# An antibody Fv against the IS66 accessory protein TnpB

The target is the IS66 family insertion sequence element accessory protein TnpB from Alphaproteobacteria.

Target sequence: MLMPSQGVRILVATRPVDFRKGHDGLASMVQSALAQDPFTGTVFVFRAKRADRMKILFWDGSGLVMTYKRLEKNSFIWPAIRDGVITLNSPQFEALFAGLDWRRVRSLEPRRPAAAE

Starting Fv, numbered sequentially along each chain: VH: QVQLQETGGGLVQPGASMKLSCKASGFTFTFYTLYWVRQRPGQGLEWVAWINLMDGDTDYNDKVKGRATITRDTSSNTAYLQMSSLTSEDTAVYYCARMNEALDYWGQGTTVTVSS VL: DIVLTQTPLTLPVSPGQRATISCRASQSLLYLNINLLQWYQQKPGQPPKLLVYWANKLASGVPARFSGSGSGTDFTLTIHPVEPEDFATYFCQQDYSLSDTFGGGTKLEIK

All structures, and all judgments of whether a mutation strengthens, weakens or maintains binding, are computed rather than measured.

## Contacts with the target's helices and loop

The mutant carrying heavy p.Tyr32Arg and p.Glu101Thr scores level with the starting design, which remains the running best. In CDR-H1, Arg32 only grazes target Gly22 and His23, whereas tyrosine packs against Gly22. In CDR-H3, Thr101 gives up glutamate's contacts with target Gly25 and Ser28 but keeps the backbone hydrogen bond to Lys21, suggesting that the long side chain is dispensable.

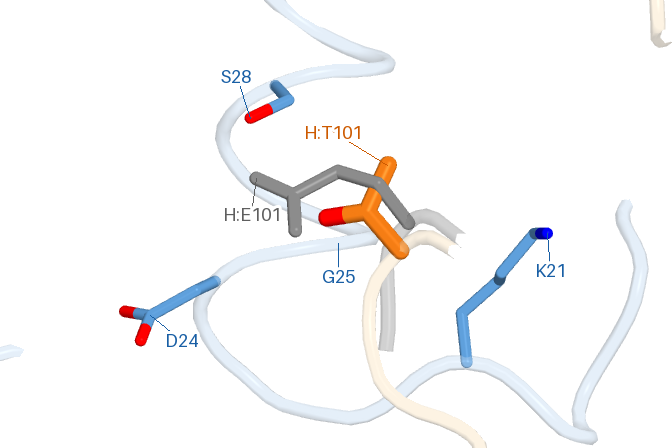
Heavy p.Glu101Thr near target Lys21, Gly25 and Ser28, with the old side chain gray, the new one orange and the target blue. Throughout, dashed lines are the polar contacts of just the one model drawn; the text follows the consensus of the predictions, so the two can differ.

Light p.Asn33Ser with p.Leu98Phe also has a neutral predicted effect and is not retained. Ser33 in CDR-L1 keeps asparagine's hydrogen bond to the target Ala33 backbone and adds one to Ser32. Phe98 in CDR-L3 packs against target Asp18, Arg20 and Lys49, but loses leucine's backbone hydrogen bond to Arg20.

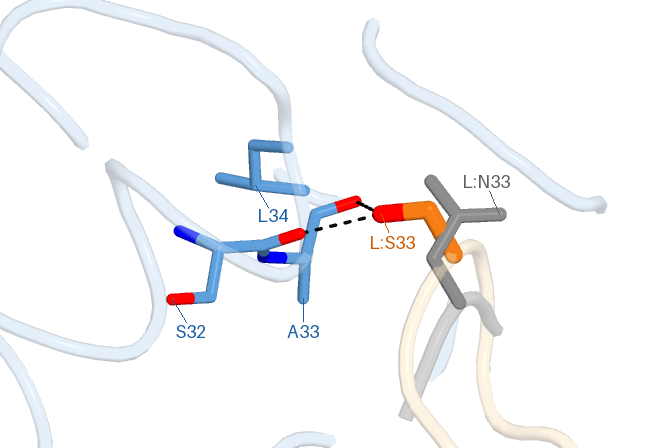
Light p.Asn33Ser beside target Ser32 and Ala33.

With light p.Leu98Pro, the modelled interface improves, and this mutant becomes the running best. Proline preserves the backbone hydrogen bond to target Arg20 while shedding leucine's packing. The contacts do not explain the gain, although the ring may stiffen CDR-L3 in a useful shape.

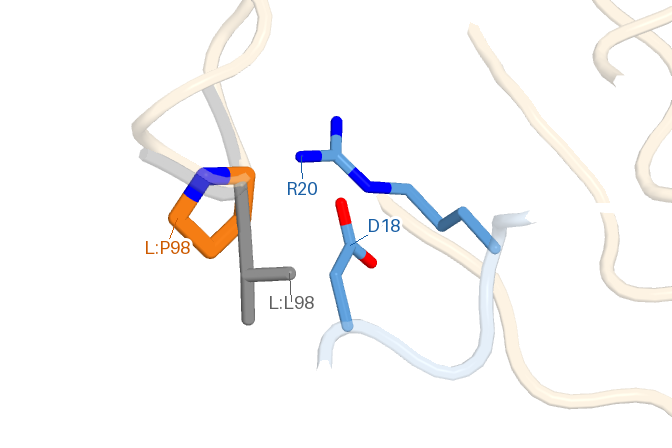
Light p.Leu98Pro near target Asp18 and Arg20.

## Around target Arg20 and His23

Heavy p.Thr33Met with p.Asn52Ser is expected to hurt greatly. In the running best, Thr33 in CDR-H1 and Asn52 in CDR-H2 hydrogen-bond to the backbone of target Arg20 and Phe19, respectively. Methionine lacks the hydroxyl and serine has less reach, but with no reliable model of the complex, neither can be singled out.

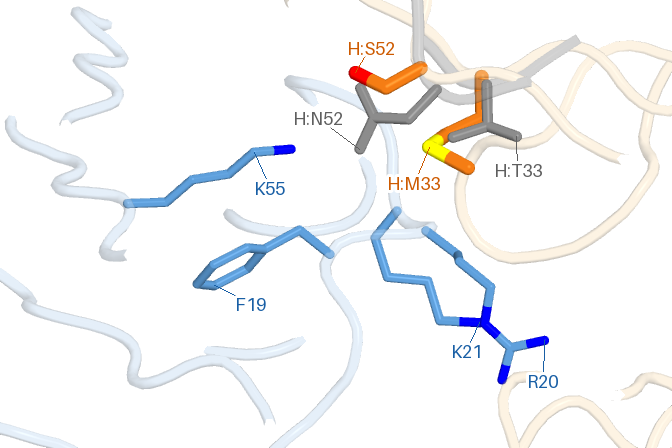
Heavy p.Thr33Met and p.Asn52Ser near target Phe19, Arg20 and Lys55.

Combining heavy p.Phe31Tyr and light p.Asp95Phe gives a strongly negative predicted effect. The mutant cannot be placed confidently on the target. Heavy Phe31 in CDR-H1 packs against target His23, which tyrosine could plausibly do too. Light Asp95 in CDR-L3 forms a salt bridge with target Lys21, which phenylalanine cannot.

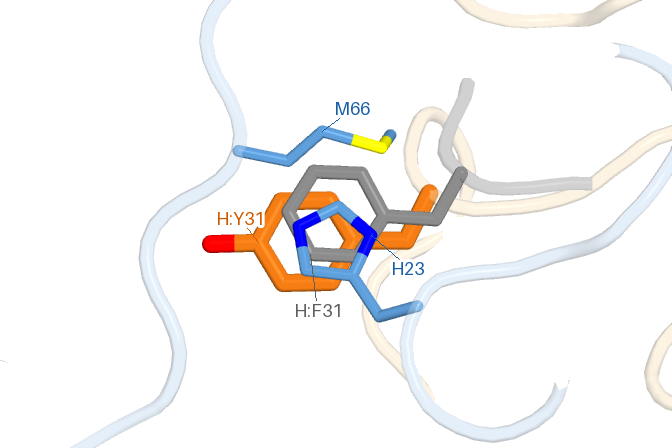
Heavy p.Phe31Tyr beside target His23 and Met66.

Heavy p.Tyr32Arg with p.Tyr35Arg is far less likely to bind, by the model, and yields no dependable structure. Because heavy Arg32 was tolerated earlier, suspicion falls on heavy Arg35. It replaces a hydrogen-bond partner of target Arg20 with a positive charge that would probably repel it.

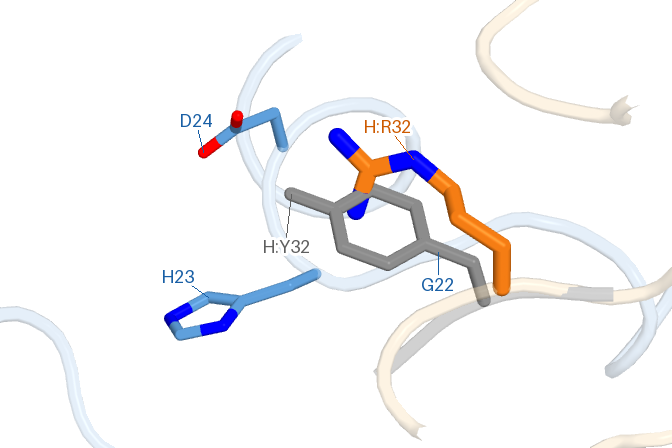
Heavy p.Tyr32Arg near target Gly22, His23 and Asp24.

The pairing of heavy p.Thr33Lys and light p.Leu32Gln scores far below the running best. Its binding geometry is uncertain. Lysine would bring a long, positive side chain to where threonine packs against target Arg20, and glutamine would make the CDR-L1 contact with target Arg15 and Ala33 more polar. Either could contribute.

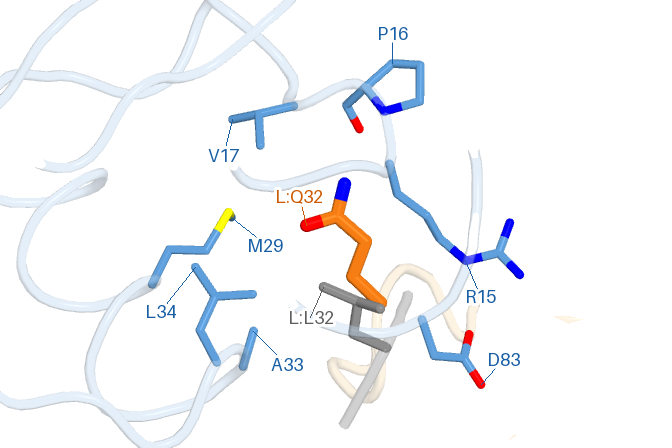
Light p.Leu32Gln, laid onto the earlier design's pose, near target Arg15, Ala33 and Asp83.

## The helical face and the adjoining loop

Light p.Ile34Arg is expected to hurt and is set aside. Isoleucine in CDR-L1 packs against the target helix at Met29, Ser32 and Ala33. Arginine hydrogen-bonds to Ser32 but touches neither of the others, and neighbouring light Tyr31 and Leu32 also lose packing. This patch appears to prefer a compact hydrophobic side chain.

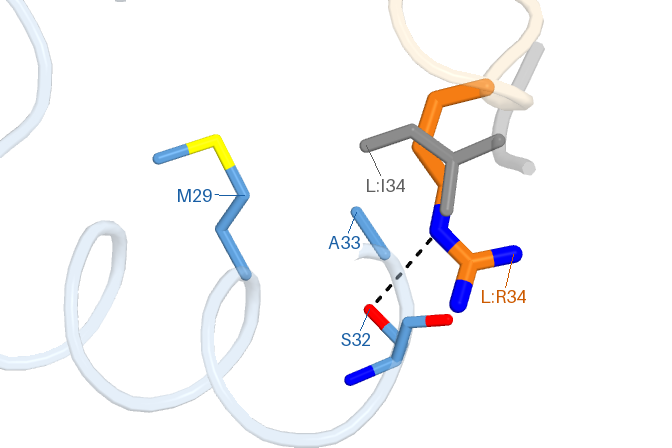
Light p.Ile34Arg against target Met29, Ser32 and Ala33.

The modelled interface deteriorates sharply with heavy p.Phe31Ile and p.Met99Asp. No convincing complex emerges. Isoleucine removes the aromatic ring beside target His23, while aspartate shortens the CDR-H3 side chain that packs against target Arg20 and Lys21. A complementary charge may be a poor substitute for that packing, but the mutations are not separated.

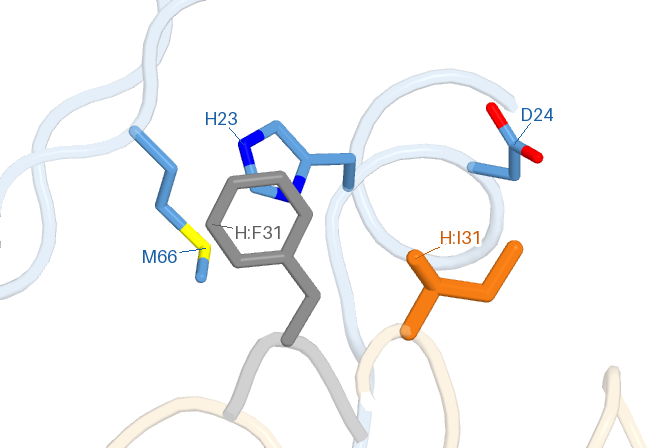
Heavy p.Phe31Ile near target His23, Asp24 and Met66.

Heavy p.Tyr32Asp with light p.Asp95Gly likewise has a strongly negative predicted effect. The model finds no trustworthy placement. The heavy mutation removes the ring against target Gly22, and the light mutation removes the salt bridge to target Lys21. Both mutants lacking light Asp95 fare badly, suggesting that its charge matters, though each carries another mutation.

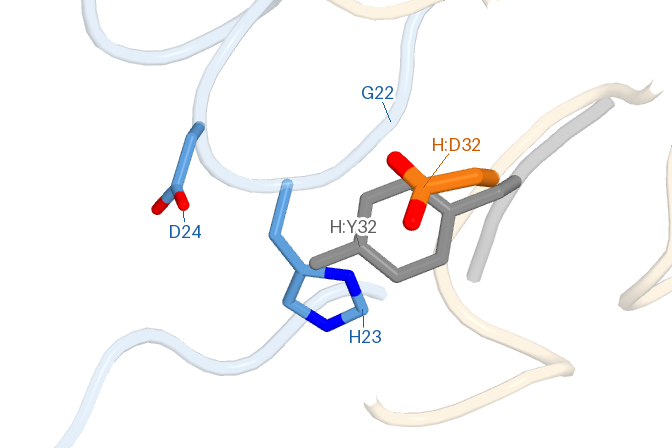
Heavy p.Tyr32Asp near target Gly22, His23 and Asp24.

## The heavy-chain loops and the target's strands

Heavy p.Phe31Tyr with p.Asn52Asp scores above the running best and replaces it. Tyr31 keeps phenylalanine's contacts with target His23, and now packs against Met66 and hydrogen-bonds to its backbone. Asp52 exchanges the hydrogen bond to target Phe19 for a salt bridge with Lys55. Heavy Met54 also gains packing against Met66, while heavy Asp55 loses its hydrogen bond to target Tyr68. Both mutations engage the strands, so either may help. The result also points to light p.Asp95Phe as the liability in the earlier mutant containing heavy Tyr31.

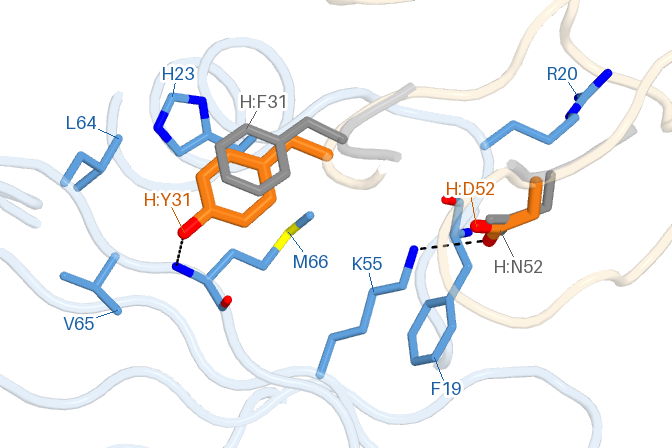
Heavy p.Phe31Tyr and p.Asn52Asp near target His23, Lys55 and Met66.

Adding heavy p.Asn100Asp and p.Glu101Ser is expected to help, and both are carried forward. Asp100 preserves asparagine's hydrogen bonds to the backbone of target Gly22, Asp24 and Gly25 and adds packing against Gly22, despite the like charge of Asp24. Ser101 loses glutamate's contacts with target Gly25 and Ser28 but keeps the backbone bond to Lys21. The contacts leave the gain largely unexplained; one possibility is that a carboxylate suits the exposed backbone amides at the start of the helix.

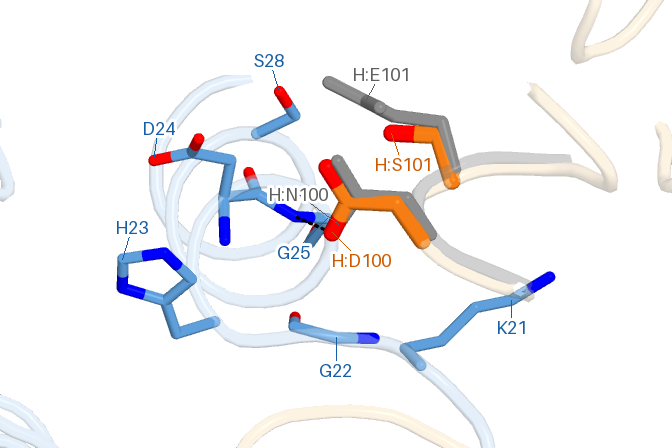
Heavy p.Asn100Asp and p.Glu101Ser near target Lys21, Gly22, Asp24 and Ser28.

Heavy p.Asp100His with light p.Tyr31Glu makes binding much less likely, by the model. Heavy His100 hydrogen-bonds to target Asp24 but loses aspartate's bonds to the target backbone. Light Glu31 loses tyrosine's hydrogen bond to the target Pro16 backbone and makes no lasting contact. Heavy Tyr31 also loses its bonds to target His23 and Met66, suggesting a wider shift that new CDR-H2 contacts do not offset.

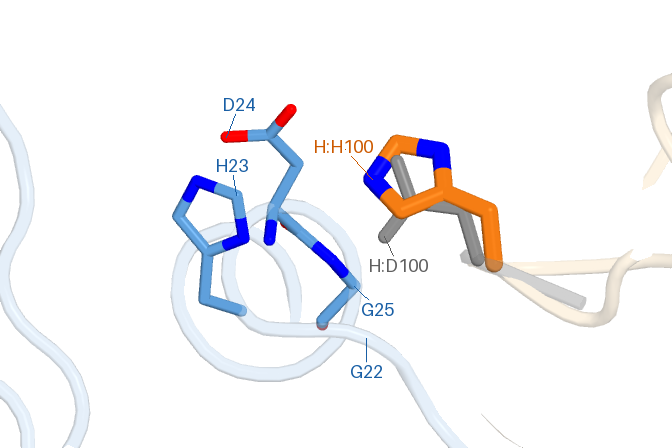
Heavy p.Asp100His near target Gly22, Asp24 and Gly25.

For heavy p.Trp50Phe with p.Met54Leu, both in CDR-H2, the predicted effect is negative, and the running best stands. Phe50 still packs against target Arg20, and Leu54 against target Met66 and Tyr68. However, heavy Tyr31 loses its hydrogen bond to Met66, and heavy Tyr32 its contacts with target His23. The smaller ring or the branched leucine may unsettle CDR-H1 indirectly.

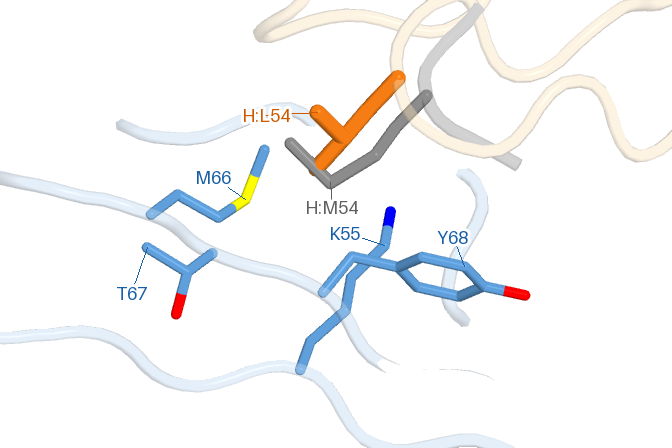
Heavy p.Met54Leu near target Lys55, Met66 and Tyr68.

## The interface as a whole

The overall best design carries heavy p.Phe31Tyr, p.Asn52Asp, p.Asn100Asp and p.Glu101Ser, together with light p.Leu98Pro. It scores far above the starting design, and its interface is predicted with confidence.

Final Fv: VH: QVQLQETGGGLVQPGASMKLSCKASGFTFTYYTLYWVRQRPGQGLEWVAWIDLMDGDTDYNDKVKGRATITRDTSSNTAYLQMSSLTSEDTAVYYCARMDSALDYWGQGTTVTVSS VL: DIVLTQTPLTLPVSPGQRATISCRASQSLLYLNINLLQWYQQKPGQPPKLLVYWANKLASGVPARFSGSGSGTDFTLTIHPVEPEDFATYFCQQDYSPSDTFGGGTKLEIK

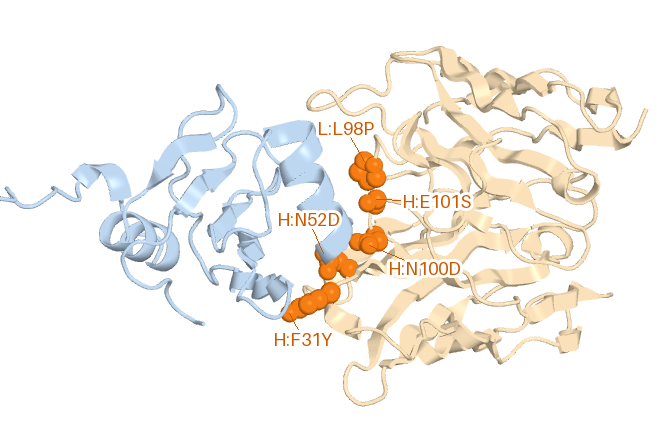
The final complex, with the target pale blue, the binder pale orange and side chains that differ from the start as orange spheres.

The predictions favor enclosing target Arg20 and Lys21 with acids (light Asp95 and Asp100), hydrogen-bonding side chains (heavy Thr33 and Tyr35) and bulky packing residues (heavy Trp50 and Met99), with proline nearby at light 98. On the strands, they favor acids at heavy 52, 55 and 57 facing target Lys55 and Arg53, and tyrosine at heavy 31 spanning target His23 and Met66. Along the helices, they favor aspartate at heavy 100 paired with serine at heavy 101, and hydrophobic isoleucine at light 34.

The modelled outcomes argue against arginine at light 34, positive charges beside target Arg20, loss of the salt bridge to target Lys21, and giving up hydrogen bonds to the target backbone around Gly22 and Pro16. Apart from light 34 and 98, these preferences rest on paired mutations or modelled contacts, so the share of each position remains an inference.